User: A lone histidine sits on a helix in this site on a DUF1311 domain-containing protein. What does a nanobody need to bind there?

Target: MKLRFFILGLLICTNTTAAPNTSFEDEYYSLLEKFHIAQAQRDSFIKKNANKNLTSSQRKKLDSIECSYMQSELQYNEFLISRFKEYKTFMKRSGLVVAADKELIQMDIDSLKEEINGPNGKCK

Starting nanobody: QLQLVESGGGLVQAGGSMRLSCAASGTIIFMIMGWHRQAPGKQRELVAKIEVGMPLYDDSVKGRFTISRDNTKNTVYLQMNSLKVEDTAVYYCAAQESVRGDWDYWGQGTQVTVSS

Backbone model:
């Protein structure tokens, strides 16, 4: 049960004239993987530093990690909104439904943009 | 070798609630976690999974079941409310290493029986 992205990567390496796969599914999983990794890095840092006062250096590292986390979440949510019909179709094929609706996703996008780019933004 | 152990199953009347727990032998921070179930004579089916921040549910359980995770305790939960007889099944905790692929690790299952 370990057949994974390597099979897809091998297909990309076949040097065909077909454009790189731009299907909804491939971009969805690429963005989801980036977001998943960023969340795991953030949660790992928080777990390692639980019950501690952070040094200035550690706080700067946390800010960088949270910035990457927010940017990956933003890219993922913007993709979902821009391709929302395809997203719903993809989930329905999988027999799954999303807990959030389009309007909630848009609210998250607006909040993320403020936290990333606002006067007190984490990505500065 | 990540090992998963479910608990919390048993007998409950229709309309009742039950919380399942899944204890992992190691960190689940980098894992996608899910709950599956297998009713008598049926194929095993995905009930809920939790990826990055946003849980996904089978349509038949949305609004009644809630999946959650506690990475500090390496534990995943399934809160099941408004239980129906058709929810009767063996419930399995599962984990996968990547966002695209099959479930790599499985628990042994816990029986949930909903009586009318």

Expert: We can compare replacements in the binder, each against the parent sequence, meaning the best design so far. All structures and effects come from computational prediction, with no experimental confirmation. Numbering is sequential along each chain, not by an antibody scheme.

User: Does R100→K in CDR3 cost us any binding?

Expert: No, predicted binding holds. Lysine loses arginine's salt bridges to target E25 and D26 but still rests against target Y29, suggesting those charge pairs add little. Binder E51 also gains a hydrogen bond to target Y28. The parent sequence keeps R100.

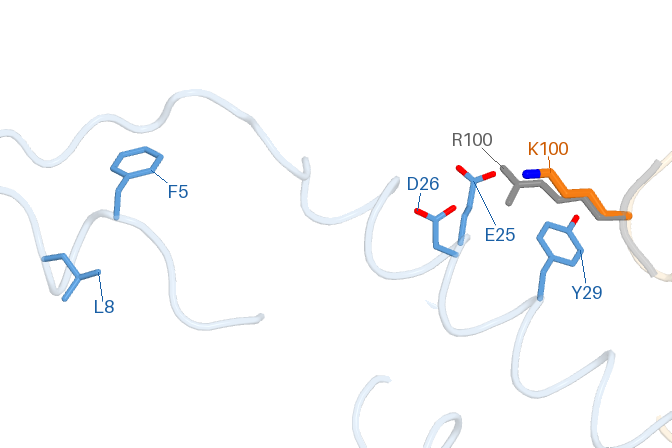
R100→K near target E25, D26 and Y29, with the old side chain gray, the new one orange and target residues blue. Only one of the repeated predictions is pictured each time, with dashes for its possible hydrogen bonds; the discussion ignores those that don't recur across predictions.

User: What would you expect from V99→E, next door?

Expert: Expect much weaker binding. Valine fits against target Y29, L32, E33 and H36, while the glutamate variant has no reliable pose. A negative charge probably sits badly between the target's nonpolar L32 and acidic E33.

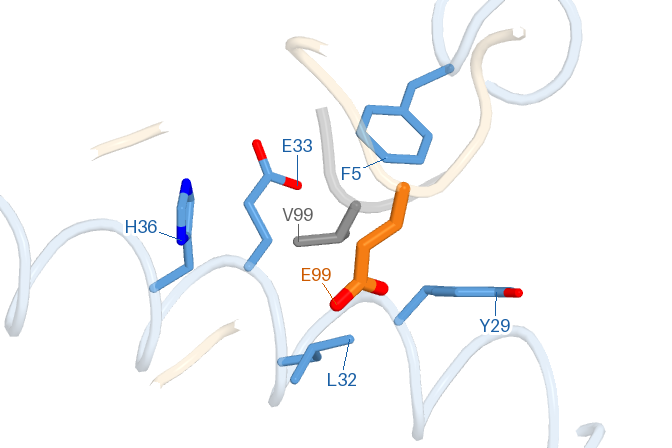
V99→E, superposed on the parent's pose, with target Y29, L32, E33 and H36.

User: Suppose CDR1 carries I29→A. Is this a poorer binder?

Expert: Yes, a poorer one in the prediction. Isoleucine reaches target A40, D43 and S44, whereas alanine only grazes A40, so this position seems to need bulk. The bond from binder E51 to target Y28 appears again without making up the loss.

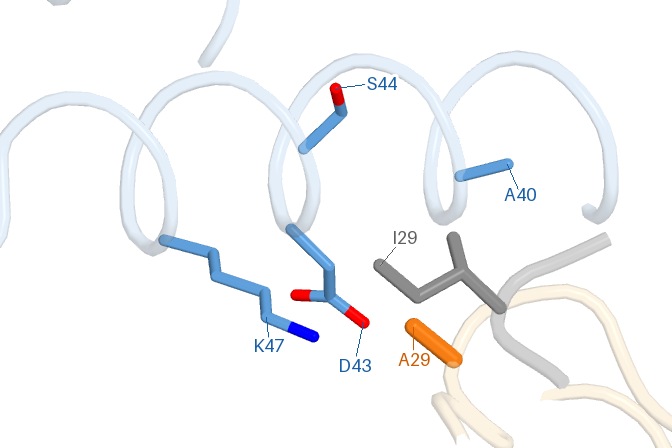
I29→A with target A40, D43 and S44.

User: Is binding lower or higher after V99→Y?

Expert: Lower, as modelled. Valine's contacts around target L32 and H36 give way to an uncertain pose. The aromatic ring may be too large for that spot on the helix.

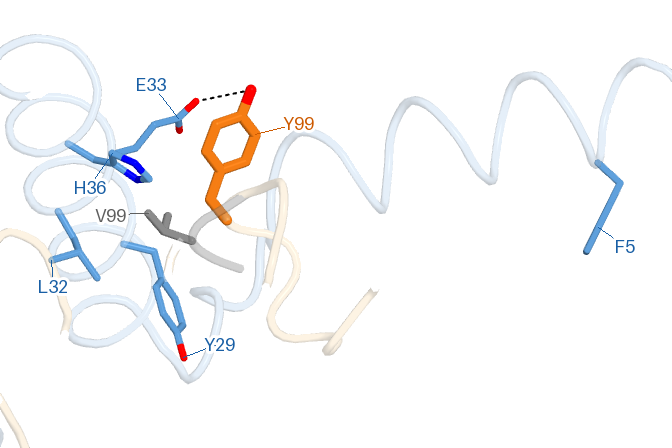
V99→Y with target Y29, L32, E33 and H36.

User: Is binding impaired by D104→Q in CDR3?

Expert: Yes, predicted binding is severely impaired. Aspartate only brushes target M1 and K2, yet the glutamine variant cannot be placed reliably. The contacts don't explain this.

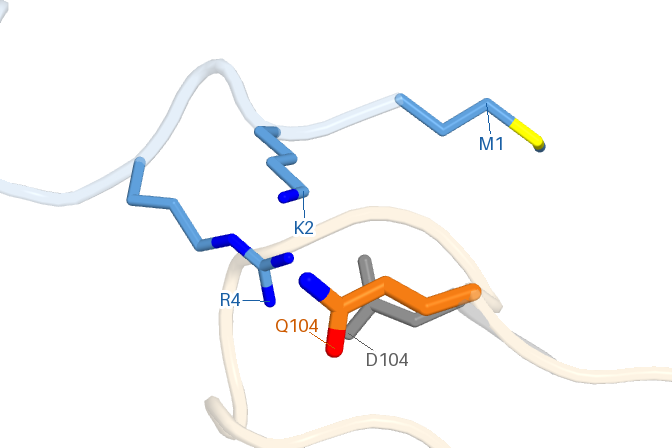
D104→Q, superposed on the parent's pose, with target M1, K2 and R4.

User: Does V99→K cost us anything?

Expert: Yes, much of the predicted binding is lost, and no dependable pose emerges. Lysine could in principle pair with target E33, but both charges fare badly here, suggesting that valine's nonpolar fit against target L32 matters more.

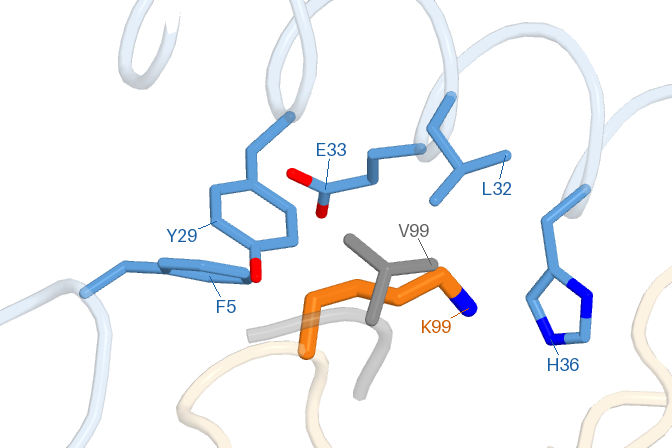
V99→K, superposed on the parent's pose, with target Y29, L32, E33 and H36.

User: What would you expect from V52→Y in CDR2?

Expert: Expect far weaker binding. Valine nestles among target L32, F35, H36 and Q39, while tyrosine leaves the pose unresolved, perhaps for lack of room. The parent sequence is still the starting one.

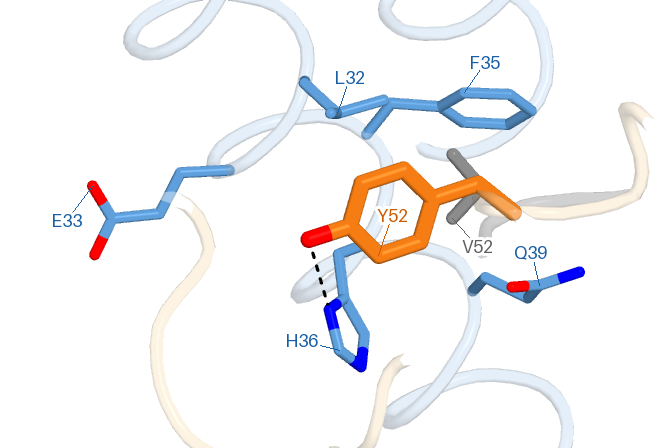
V52→Y with target L32, F35, H36 and Q39.

User: Suppose CDR1 carries M31→P. Does the binder become poorer?

Expert: No, it is predicted to be far better, and P31 enters the parent sequence. Methionine hardly reaches the target's histidine, H36, whereas proline sits against it. Binder K49 gains contact with target L96, and binder E51 hydrogen-bonds to target Y28. Meanwhile, binder F30 loses its backbone bond to target H36 and its contact with target A40, and binder V99 leaves H36. Proline restricts the backbone, so it may hold CDR1 in a shape that suits this helix.

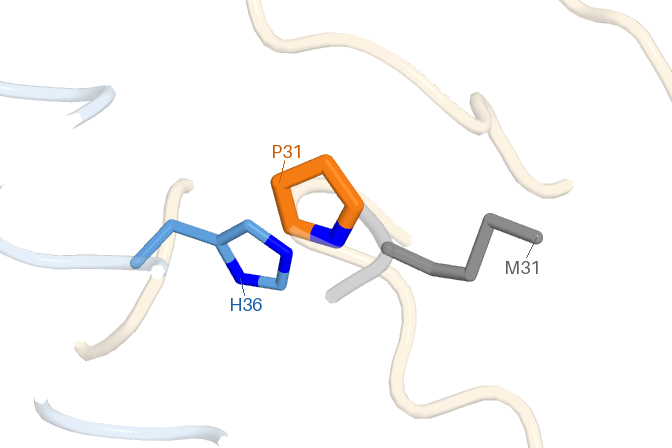
M31→P with target H36, the M31 binder superposed on the variant's pose.

User: Is binding lower or higher after E51→D in CDR2?

Expert: Much lower, by prediction. Glutamate hydrogen-bonds to target Y28 and lies against target L32, but with aspartate the pose is uncertain. The charge is unchanged, so being one carbon shorter is the likely problem.

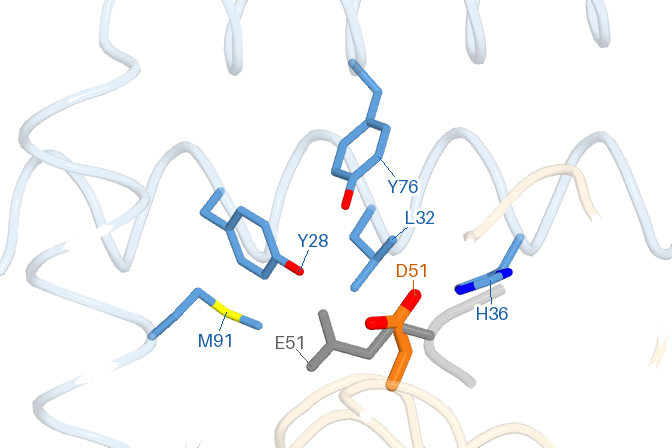
E51→D with target Y28 and L32.

User: Is binding impaired by P31→R?

Expert: Yes, heavily in the model. Arginine keeps contact with target H36 and adds packing and a hydrogen bond to target Q39, while binder V99 regains H36. However, binder I29 loses target D43, and binder K49 loses target L96. The added contacts apparently cannot substitute for proline's compact, rigid ring.

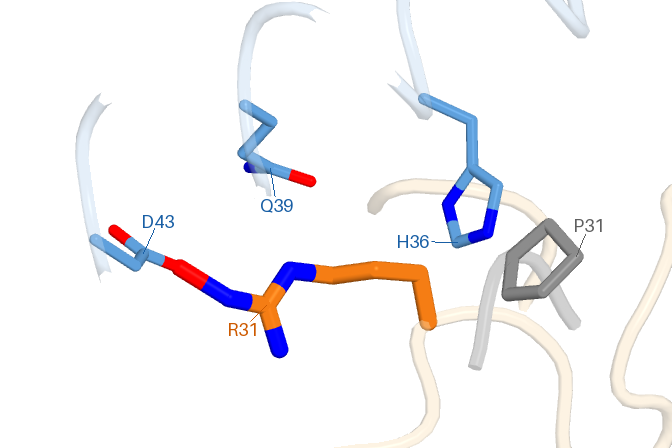
P31→R with target H36, Q39 and D43.

User: Does E51→L cost us binding?

Expert: Yes, the computed loss is large. Leucine touches target L32 and H36 in a different pose and cannot hydrogen-bond to target Y28. Together with the aspartate trial, this suggests the position needs both reach and a polar tip.

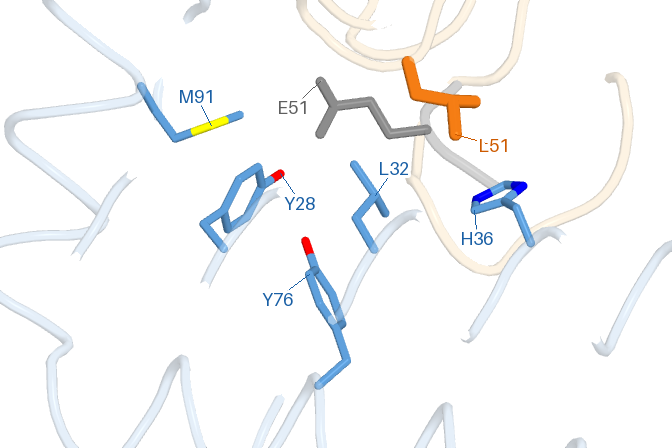
E51→L with target Y28, L32 and H36.

User: What would you expect from Y57→K in CDR2?

Expert: Expect a steep drop in binding. Tyrosine's backbone hydrogen-bonds to that of V97 in a target loop, while the lysine variant has no trustworthy pose. Lysine has the same backbone groups, so that bond alone doesn't explain the drop.

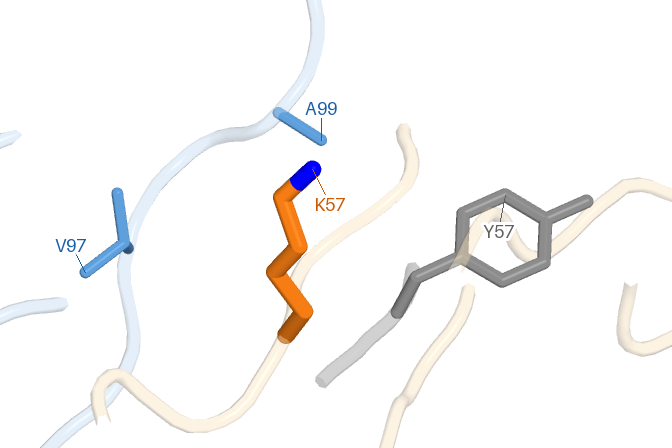
Y57→K with target V97 and A99.

User: Suppose V99→G is present. Is the binder poorer?

Expert: Yes, far poorer as predicted. Valine covers target Y29, L32 and E33, while glycine scarcely meets L32. A new hydrogen bond from binder E51 to target Y76 and a salt bridge from binder R100 to target E33 don't compensate. All the replacements at this position point toward a modest nonpolar side chain.

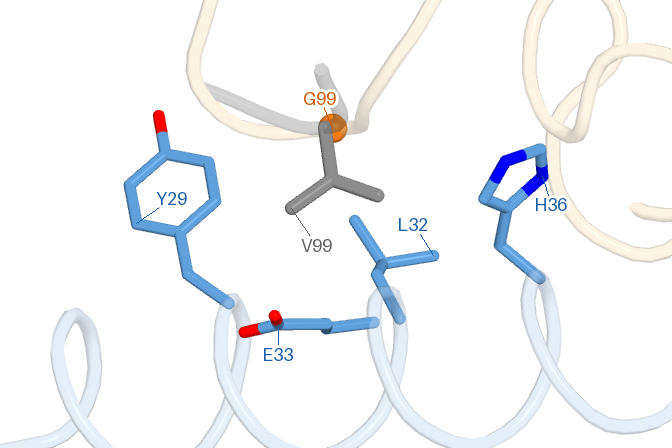
V99→G with target Y29, L32, E33 and H36.

User: Is binding lower or higher after L56→W in CDR2?

Expert: Predicted binding is far lower. Leucine tucks against target M91 and L96, but tryptophan yields no convincing pose. Both are hydrophobic, so size or shape is probably the obstacle.

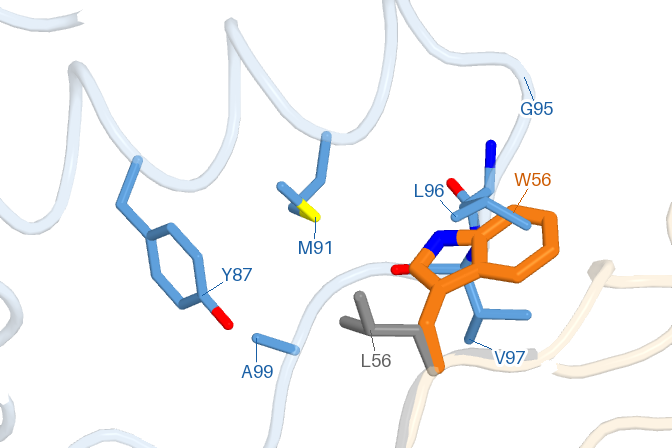
L56→W, superposed on the parent's pose, with target Y87, M91 and L96.

User: Is binding impaired by G53→R, also in CDR2?

Expert: Not at all; predicted binding is enhanced, and R53 joins P31 in the parent sequence. Glycine only skims target F35, whereas arginine's long, positive side chain forms a salt bridge with target E73, a plausible source of the gain. Binder I32 and V99 also pick up target L32 and H36 respectively, though binder K49 loses target L96.

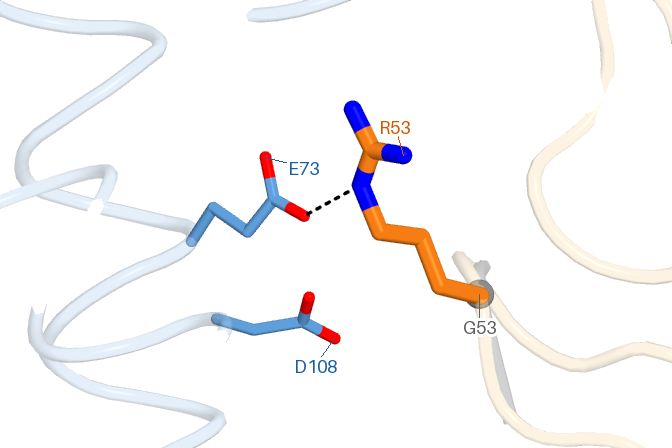
G53→R with target E73 and D108, the G53 binder superposed on the variant's pose.

User: Does I29→L cost us anything?

Expert: No, modelled binding holds about level. Leucine touches target Q39 and D43 more lightly than isoleucine, and the contacts just gained by binder I32 and V99 disappear. Unlike alanine, it preserves bulk, which may be enough. The parent sequence keeps I29.

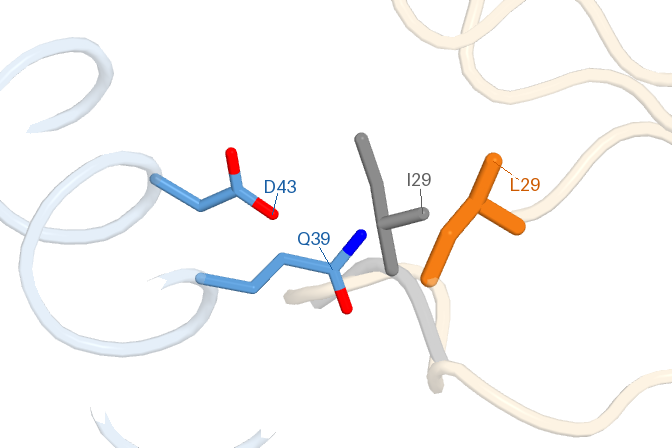
I29→L with target Q39 and D43.

User: What would you expect from T27→W in CDR1?

Expert: Expect roughly unchanged binding. Threonine meets target K47, and tryptophan extends that contact to target D43 and S44. Covering more of this polar patch seems to bring little, so T27 stays.

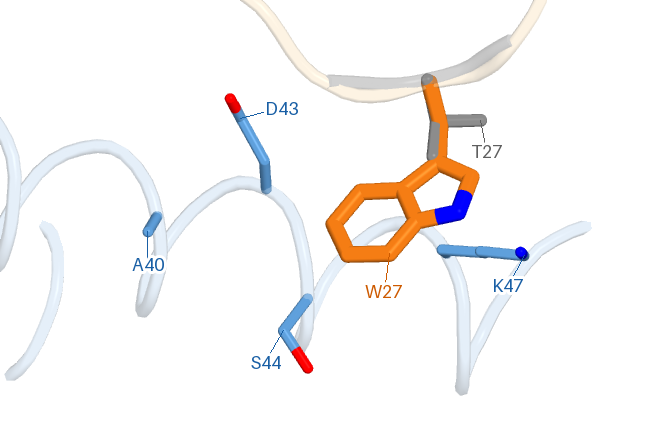
T27→W with target D43, S44 and K47.

User: Which design comes out best overall?

Expert: The one with M31→P and G53→R, which has a confidently modelled interface and is predicted to bind far better than the start: QLQLVESGGGLVQAGGSMRLSCAASGTIIFPIMGWHRQAPGKQRELVAKIEVRMPLYDDSVKGRFTISRDNTKNTVYLQMNSLKVEDTAVYYCAAQESVRGDWDYWGQGTQVTVSS

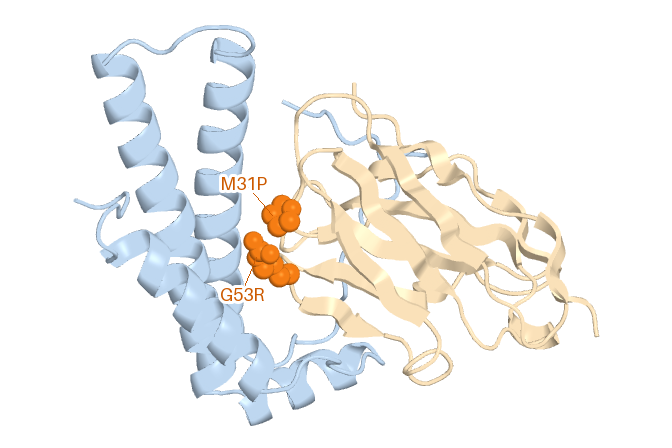
The final complex, with the target pale blue, the binder pale orange and the side chains from M31→P and G53→R as orange spheres.

User: So what does this target want from a binder?

Expert: Along the target helix bearing L32, F35 and H36, the predictions favor compact nonpolar binder residues: proline at 31 and valines at 52 and 99, with isoleucine or leucine at 29 farther along. They also favor polar side chains long enough to reach a partner, binder E51 to target Y28 and binder R53 to target E73. At the target's 95–100 loop, they favor keeping binder L56 for hydrophobic packing and Y57 where the backbones pair. Binder D104 is worth retaining too, for reasons that are unclear.

Binder positions 27 and 100 tolerate the replacements tried. The predictions argue against large aromatics at 52, 56 or 99, charge or glycine at 99, alanine at 29, long flexible side chains at 31, and a shorter or nonpolar residue at 51.